The starting design was an antibody Fv that sat against a largely helical patch of its target, a HigA family addiction module antidote protein from Chitinophagaceae. All structures here were predicted, and every verdict on binding was computed from their interfaces rather than measured.

Target: MKTANDITPTHIFHPGVVLGEEIEYRKLTRRSVAKDMGISATVLSEIISGRRNITTATAIKIESALGINALFFLNMQVRYEYYKAKEQMKKTAA

Starting design: VH: QVQLVQSEAEVKKPGSSVKVSCKASGGTFSNYAISWVRQAPGQGLEWMGGIIILYDFANYAQKFQGRVTITADKSTSTAYMELSSLRSEDTAVYYCARSRREGISGSPIELAYWGQGTLVTVSS VL: DIQMTQSPSSLSASVGDRVTITCRASQSIKNLLNWYQQKPGKAPKLLIYAASTLQSGVPSRFSGSGSGTDFTLTISSLQPEDFATYYCQQSFSTVLTFGQGTKVEIK

Modelled complex:
């Protein structure tokens, strides 16, 4: 029998996916959100696509623009990185 | 059909704690947000806090930070609100309410479905 | 926390009257404002979300408008079942806040 440590959650999302869905739900453009965050539209697009991680500074900018608690996105980023790293270690160890 | 069924009314002494339950049915419980809103007699609605169930992420109104704990049990589809260090001004009806939409984001929150309310009376 | 201020605190009106209730936010909340109706002894009922979108089952005599900091709920022709207390609530922040309420009474 495998231990609880061998069970991987089935829903591991890059926080950018959640941010992208939130922007669409609010009927906002990425350009307007990037302006409110004080970042380039390119950087925001990289975050939404999962190519760029959400830093503490970026999470605070999201909170300022959208009112979502910065810790929400930071917790998601940490969980994503943790499970992605564990998955990669399983592949290299095989 | 969405239903939220809350635990029964309680009478509490000052300084004690109360834990109110909210059992949800209809939809996939973990995909929603649950908020707790109270209403003192003759007063308006006061949001206490809420939980984004999928991420086990709770947040609270500043007024209640440190006194309130909101949790969810996915296996029983039940949310809980515990308020500690009760005072007479905590006498109120406590409502649970569920978000209108499913969503990974858990925001923005529109409270579309409400429990029947739980009266908590704090008296010496 | 974002402060929500409703006006008036109460009003008296007759069946058939046009009723207007306003809500002001302490900062821009874009269009992320909800309206609720509550009758005595009952839980609140969602009427309007995203400032102007009617919740399913809500009569078309209810309408909402506004964006930024200033919002309005309008009942075009007041009906007997509309005598209740109305609350606005912002959903811009994950820390939700309600207005203090507006009681609509029969004249």
């Amino acid at each position: 029998m495998k231990t609880a440590n061998d069970i991987t959650p089935t829903h591991i999302f890059h926080p950018g996916v959640v941010l992208g869905e939130e922007i669409e739900y609010r009927k906002l453009t990425r350009r307007s959100v990037a302006k409110d965050m004080g970042i380039s539209a390119t950087v925001l697009s990289e975050i939404i696509s999962g190519r760029r991680n959400i830093t503490t500074a970026t999470a605070i900018k999201i909170e300022s623009a959208l009112g979502i608690n910065a810790l929400f996105f930071l917790n998601m980023q940490v969980r994503y990185e943790y499970y992605k790293a564990k998955e990669q270690m399983k592949k290299t160890a095989a | 059909q969405v239903q939220l069924v809350q635990s029964e009314a309680e009478v509490k002494k000052p300084g004690s704690s109360v834990k109110v339950s909210c059992k949800a049915s209809g939809g996939t419980f973990s995909n929603y947000a649950i908020s707790w809103v109270r209403q003192a007699p003759g007063q308006g609605l006061e949001w206490m806090g809420g939980i984004i169930i999928l991420y086990d992420f709770a947040n609270y109104a500043q007024k209640f930070q440190g006194r309130v704990t909101i949790t969810a049990d996915k296996s029983t589809s039940t949310a809980y609100m515990e308020l500690s260090s009760l005072r007479s001004e905590d006498t109120a009806v406590y409502y649970c309410a569920r978000s209108r939409r499913e969503g990974i984001s858990g925001s923005p929150i529109e409270l579309a479905y409400w429990g029947q309310g739980t009266l908590v009376t704090v008296s010496s | 926390d974002i402060q929500m201020t409703q006006s008036p605190s109460s009003l008296s009106a007759s069946v058939g009257d046009r009723v207007t209730i306003t809500c002001r936010a302490s900062q821009s909340i874009k269009n992320l404002l909800n309206w609720y109706q509550q009758k005595p002894g009952k839980a609140p009922k969602l009427l309007i979300y995203a400032a102007s979108t009617l919740q399913s089952g809500v009569p078309s005599r209810f309408s909402g408008s506004g964006s930024g900091t200033d919002f309005t709920l309008t009942i075009s022709s007041l009906q007997p079942e509309d005598f209740a207390t109305y609350y606005c609530q912002q959903s811009f922040s994950t820390v939700l806040t309600f207005g203090q309420g507006t009681k609509v009474e029969i004249k």

Binder residues are marked HC (heavy chain) or LC (light chain) and numbered sequentially along each chain; unmarked residues belong to the target. In the starting model, CDR-H2 lay against Phe72 and its neighbours, while CDR-H3 reached Val18, Glu22, Tyr25 and Arg26. CDR-L1 met Arg26 and Asp36, and CDR-L3 followed the stretch from Ala65 to Asn69. Each candidate was made from, and compared with, the best design so far, called the parent sequence.

The first candidate, HC p.Phe57Val, replaced a CDR-H2 ring that rested on Asn69, Leu71 and Phe72. It came out far behind in the prediction. No reliable pose emerged, perhaps because valine was too short to cover this largely hydrophobic patch.

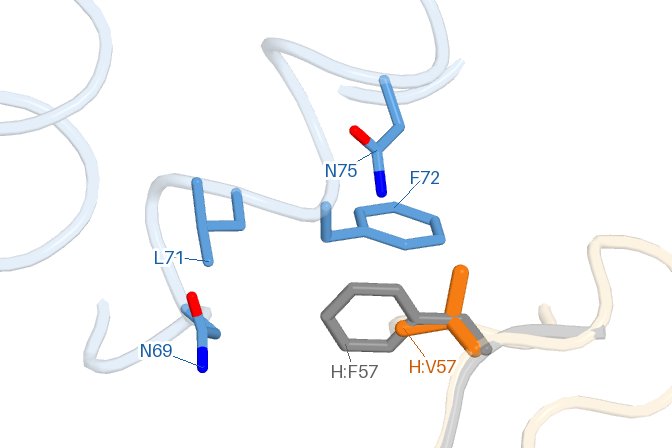
HC p.Phe57Val is overlaid on the parent pose, with the old side chain gray, the new one orange, and target Asn69, Leu71, Phe72 and Asn75 blue. These views use one predicted model apiece and draw its polar contacts as dashes; the text counts only contacts that most of the models share.

The next candidate combined HC p.Tyr55Arg, HC p.Arg101Asp, HC p.Ile104Val and LC p.Thr94Ile. The tyrosine had touched Phe72 and Met76, the arginine had formed a salt bridge with Glu22, the isoleucine had met Val18, and the threonine had hydrogen-bonded to the Gly67 and Asn69 backbone. A large predicted loss followed, and the binder could not be placed with confidence. Aspartate near Glu22 may have been repelled, though no replacement could be blamed alone.

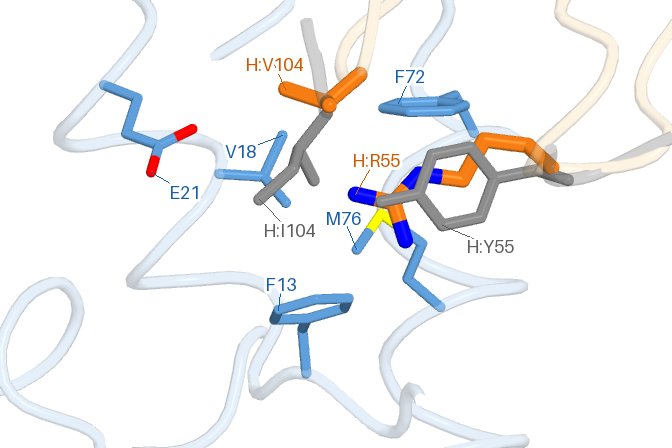
HC p.Tyr55Arg and HC p.Ile104Val are overlaid on the parent pose near Val18, Phe72 and Met76.

HC p.Phe57Ser and LC p.Leu32Ala shrank the ring beside Phe72 and a CDR-L1 leucine that leaned on Arg26. The pair was predicted to be deleterious. The pose was uncertain, plausibly because both chains had given up nonpolar contact surface.

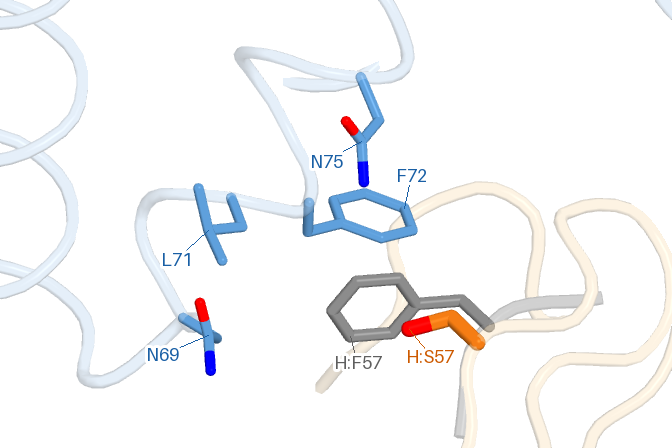
HC p.Phe57Ser is shown with Asn69, Leu71, Phe72 and Asn75.

Another candidate carried HC p.Tyr55Arg, HC p.Arg101Lys, HC p.Ser107Thr and LC p.Leu32Phe. The original tyrosine had covered Phe72 and Met76, the arginine had engaged Glu22 and Tyr25, and the serine and leucine had both contacted Arg26. It came out behind in the prediction, without a dependable pose. A charge beside Phe72 and Met76 was one possible cause, but was never tested alone.

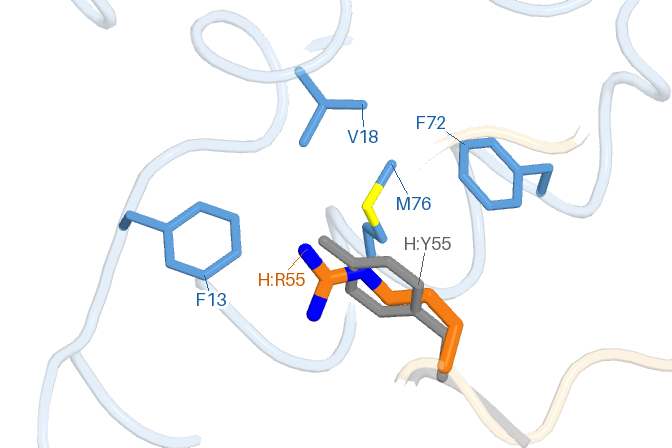
HC p.Tyr55Arg is shown with Phe13, Val18, Phe72 and Met76.

HC p.Pro108Thr and LC p.Ser91Phe replaced a CDR-H3 proline lying against Tyr25 and a CDR-L3 serine that grazed Arg26. Together they were predicted to be neutral and were not kept. The threonine hydrogen-bonded to Glu22 and the phenylalanine met Tyr25, but HC Arg100 lost its hydrogen bond to Tyr25, so the changes may have cancelled.

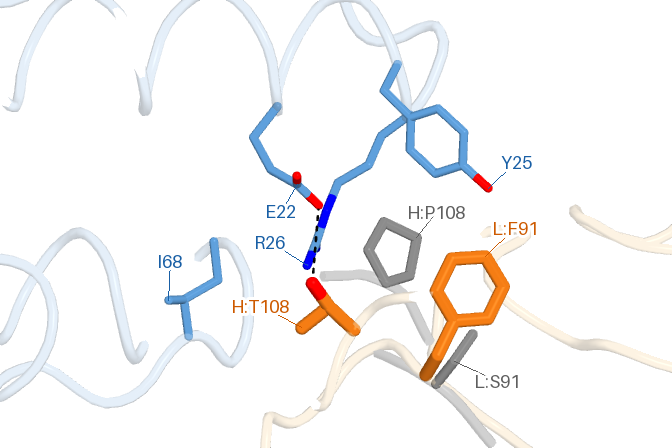
HC p.Pro108Thr and LC p.Ser91Phe appear with Glu22, Tyr25, Arg26 and Ile68.

Next came HC p.Ile52Gly, HC p.Phe57Leu, HC p.Ser105Thr and LC p.Leu32Arg. The first two positions had packed against Phe72, the serine had hydrogen-bonded to Glu22, and the leucine had touched Arg26. The result was a predicted loss, with no trustworthy placement. Thinner packing around Phe72 or repulsion from Arg26 could have contributed.

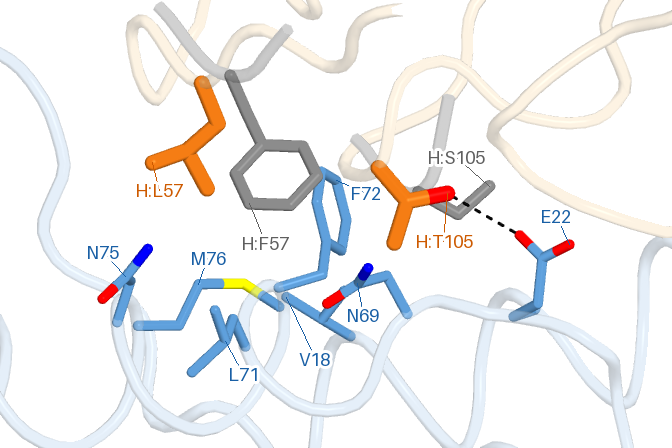
HC p.Ser105Thr and HC p.Phe57Leu appear with Glu22, Leu71, Phe72 and nearby target residues.

HC p.Phe57Val was then combined with HC p.Ser105Val, LC p.Lys30Tyr and LC p.Phe92Ser. In order, the old residues had supplied packing on Phe72, a hydrogen bond to Glu22, a salt bridge with Asp36, and cover over Ala65, Leu66 and Gly67. The prediction put this candidate far behind and left its pose unresolved. HC p.Phe57Val had been similarly costly alone, so little could be inferred about the others.

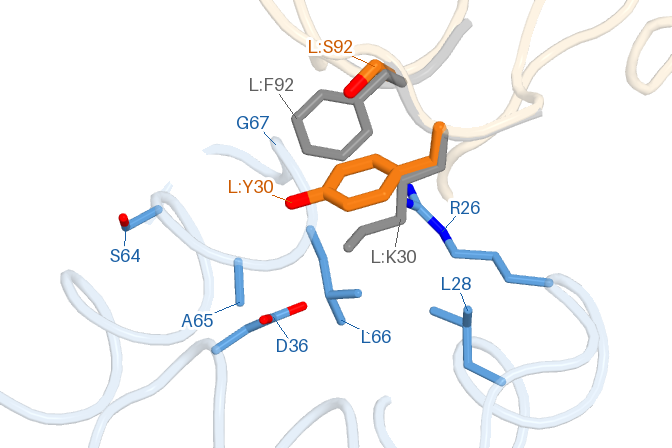
LC p.Lys30Tyr and LC p.Phe92Ser are overlaid on the parent pose near Asp36, Ala65, Leu66 and Gly67.

HC p.Pro108Asp and LC p.Asn31Trp exchanged the proline on Tyr25 and an asparagine that only brushed Arg26. The candidate came out about level in the prediction, and the parent sequence stayed. The aspartate found no lasting partner, while the tryptophan lay along Arg26, Lys27 and Leu28, and HC Asn59 hydrogen-bonded to Asn69. These additions may merely have offset the lost proline contact.

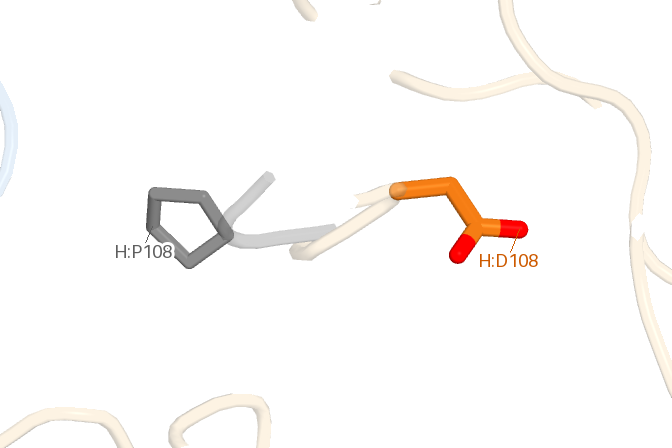
HC p.Pro108Asp is shown with the parent overlaid on the new pose and no target residue near enough to draw.

HC p.Ser105Phe and LC p.Phe92Trp enlarged the serine bonded to Glu22 and the ring over Ala65 to Gly67. This brought a predicted gain, and the candidate became the parent sequence. The tryptophan packed against Leu66 and made a backbone hydrogen bond with Arg26. The phenylalanine only skimmed Val18, Glu22 and Phe72, while the HC Gly106 backbone took up bonding to Glu22. The contacts suggested a role for the tryptophan, although its share was not isolated.

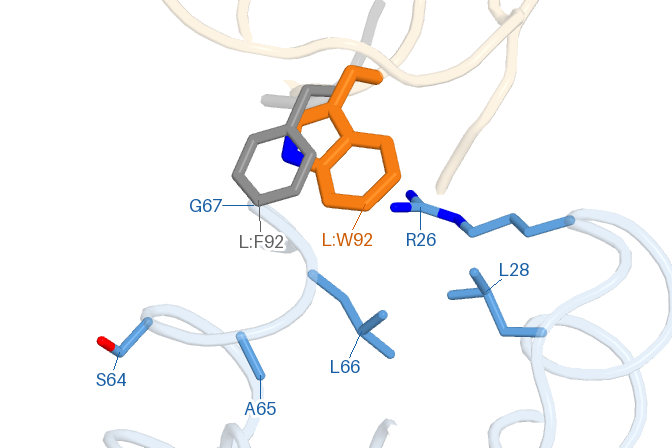
LC p.Phe92Trp is shown with Arg26, Leu28 and Ser64 to Gly67.

HC p.Phe57Met and HC p.Arg101Gly removed the ring on Asn69, Leu71, Phe72 and Asn75 and the arginine that paired with Glu22 and lay on Tyr25. The predicted effect was neutral, and neither was retained. Methionine reached Phe72, Asn75 and Met76, suggesting that a long, flexible nonpolar chain could stand in for the ring. Glycine made no steady contact, so the salt bridge appeared dispensable in this setting.

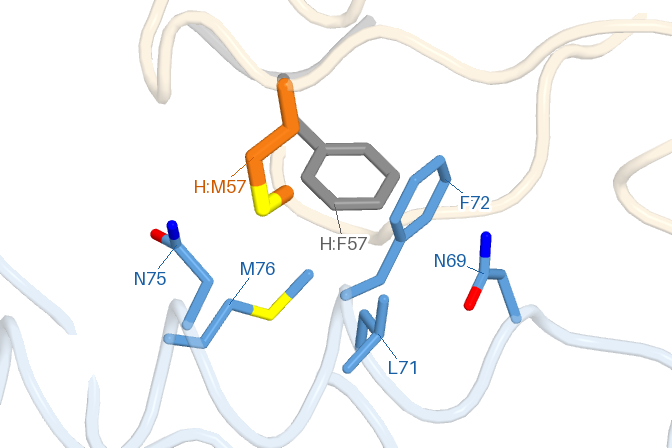
HC p.Phe57Met appears with Asn69, Leu71, Phe72, Asn75 and Met76.

HC p.Ile109His altered a CDR-H3 residue with no stable target contact. It came out ahead in the prediction and was carried forward. The histidine had no stable contact either, so direct interactions did not explain the result. The loop may have shifted, since HC Phe105 now settled on Val18 and Phe72. LC Lys30 also reached Leu28.

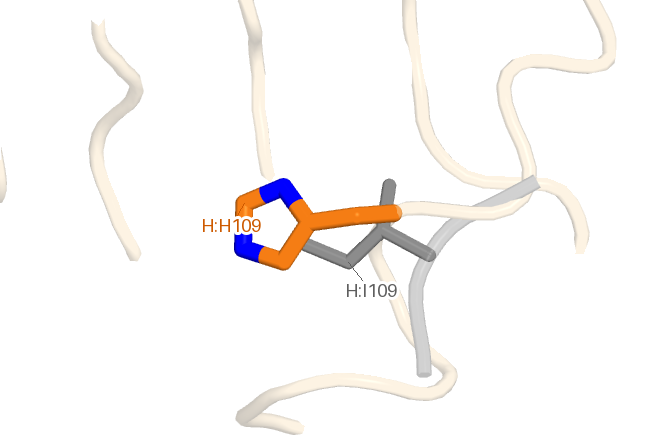
HC p.Ile109His is shown with no target residue close enough to draw.

LC p.Leu32Tyr replaced the leucine then resting on Tyr25 and Arg26. It was predicted to be strongly deleterious. The tyrosine still touched Arg26 and even hydrogen-bonded to its backbone, but no longer packed on Tyr25, and LC Lys30 left Leu28. Leucine's particular fit probably mattered more than an added hydrogen bond.

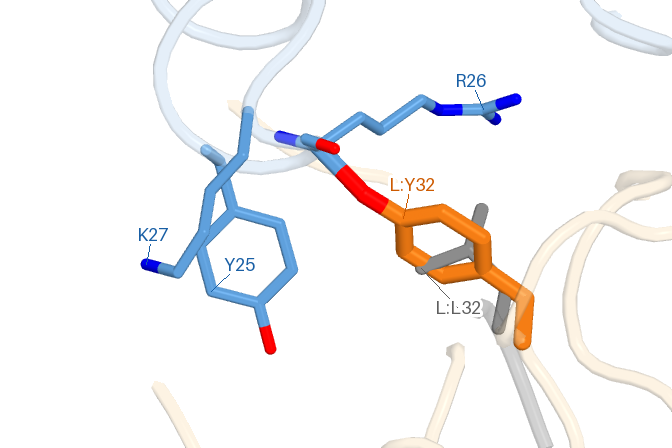
LC p.Leu32Tyr is shown with Tyr25, Arg26 and Lys27.

The following candidate joined HC p.Tyr55Leu, HC p.Phe57Tyr, HC p.Ala58Pro and LC p.Thr94Asn. The old tyrosine had met Met76 and Arg79, and the phenylalanine Leu71, Phe72 and Asn75. The alanine had grazed Phe72, and the threonine had contacted Gly67 to Asn69 and Phe72. Predicted to be beneficial, all four entered the parent sequence. HC Leu55 packed on Phe13 and Met76, while HC Tyr57 spanned Phe72, Asn75, Met76 and Arg79 and hydrogen-bonded to the target backbone. HC Pro58 made no lasting contact, and LC Asn94 bonded to both backbone and side chain of Asn69. Broader coverage of the helix and Phe13 may have helped, but the credit belonged to the set.

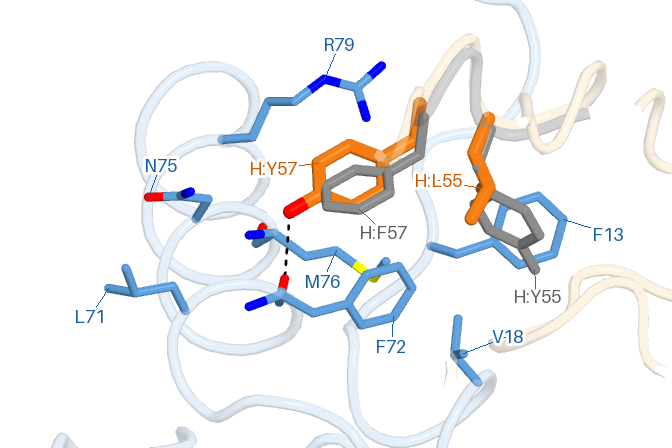
HC p.Phe57Tyr and HC p.Tyr55Leu are shown near Phe13, Phe72, Met76 and Arg79, with the parent overlaid on the new pose.

HC p.Tyr57Phe and HC p.Ser107Leu changed the tyrosine bonded to the Phe72 and Met76 backbone and a serine that scarcely reached Glu22. The pair came out ahead in the prediction and was adopted. Phenylalanine kept the ring's packing without the hydroxyl, leucine nestled among Val18, Glu22, Ile68 and Phe72, and HC Phe105 gained Phe13, Val17 and Val18. Filling this mostly nonpolar site plausibly outweighed contacts lost by HC Ile52 and HC Ile104, though neither replacement was tested alone.

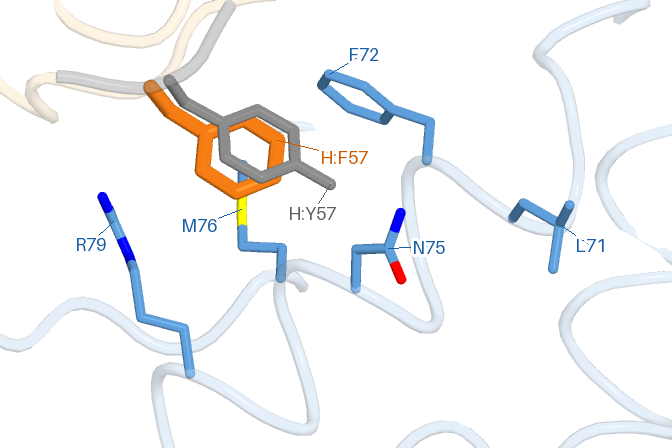
HC p.Tyr57Phe appears with Leu71, Phe72, Asn75, Met76 and Arg79.

HC p.Arg101Val and LC p.Trp92Ser shortened the arginine on Tyr25 and the tryptophan covering Arg26 and Ala65 to Gly67. A predicted loss resulted. Valine hardly reached Tyr25, and serine kept the backbone hydrogen bond with Arg26 but none of the packing, suggesting that the bond could not make up for lost side-chain bulk.

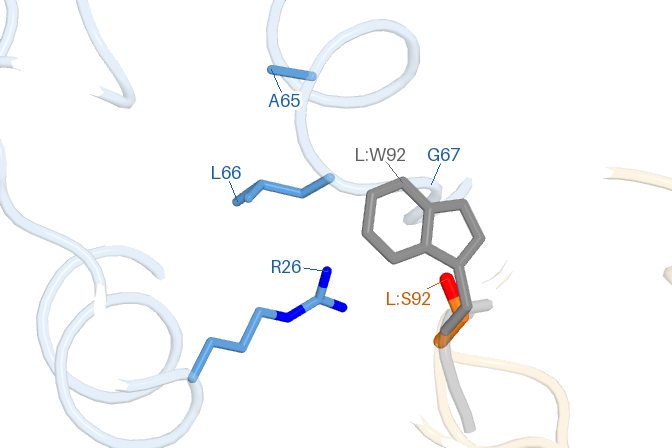
LC p.Trp92Ser is shown with Arg26, Ala65, Leu66 and Gly67.

The best design overall was therefore the candidate that introduced HC p.Tyr57Phe and HC p.Ser107Leu, and it came out far ahead of the start in the prediction, with a confidently modelled interface. It carried HC Leu55, HC Pro58, HC Phe105, HC Leu107, HC His109, LC Trp92 and LC Asn94, with HC Phe57 restored.

Final design: VH: QVQLVQSEAEVKKPGSSVKVSCKASGGTFSNYAISWVRQAPGQGLEWMGGIIILLDFPNYAQKFQGRVTITADKSTSTAYMELSSLRSEDTAVYYCARSRREGIFGLPHELAYWGQGTLVTVSS VL: DIQMTQSPSSLSASVGDRVTITCRASQSIKNLLNWYQQKPGKAPKLLIYAASTLQSGVPSRFSGSGSGTDFTLTISSLQPEDFATYYCQQSWSNVLTFGQGTKVEIK

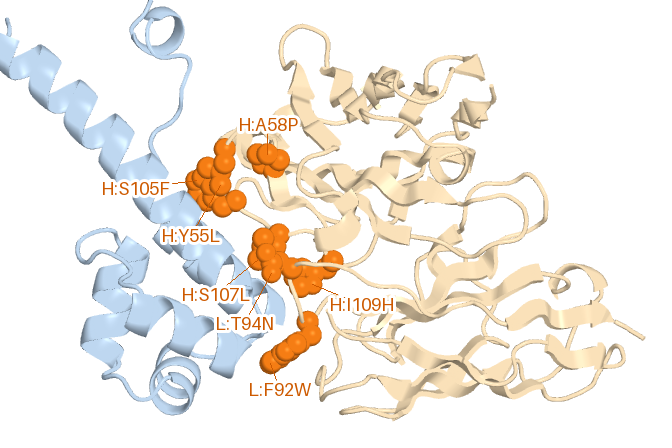
The final complex is shown with the target pale blue, the binder pale orange, and side chains that differ from the start as orange spheres.

Against this target, the predictions favored broad nonpolar coverage edged with hydrogen bonds. In CDR-H2, that meant leucines at HC 54 and HC 55 against Phe13, and an aromatic ring at HC 57 along Phe72 to Arg79, where methionine also seemed tolerated. In CDR-H3, it meant bulky hydrophobic residues at HC 105 and HC 107 around Val18, with polar HC His109 and HC Glu110 bonding to Glu22 and Tyr25 in the final model. The favored light chain had leucine at LC 32 on Arg26, a large aromatic at LC 92 over Ala65 to Gly67, and a small hydrogen-bonding residue at LC 94 beside Asn69. The clearest things to avoid were valine at HC 57 and tyrosine at LC 32. Arginine at HC 55, serine or leucine at HC 57, other replacements at LC 32 and serine at LC 92 were also disfavored, though they were seen only in combinations.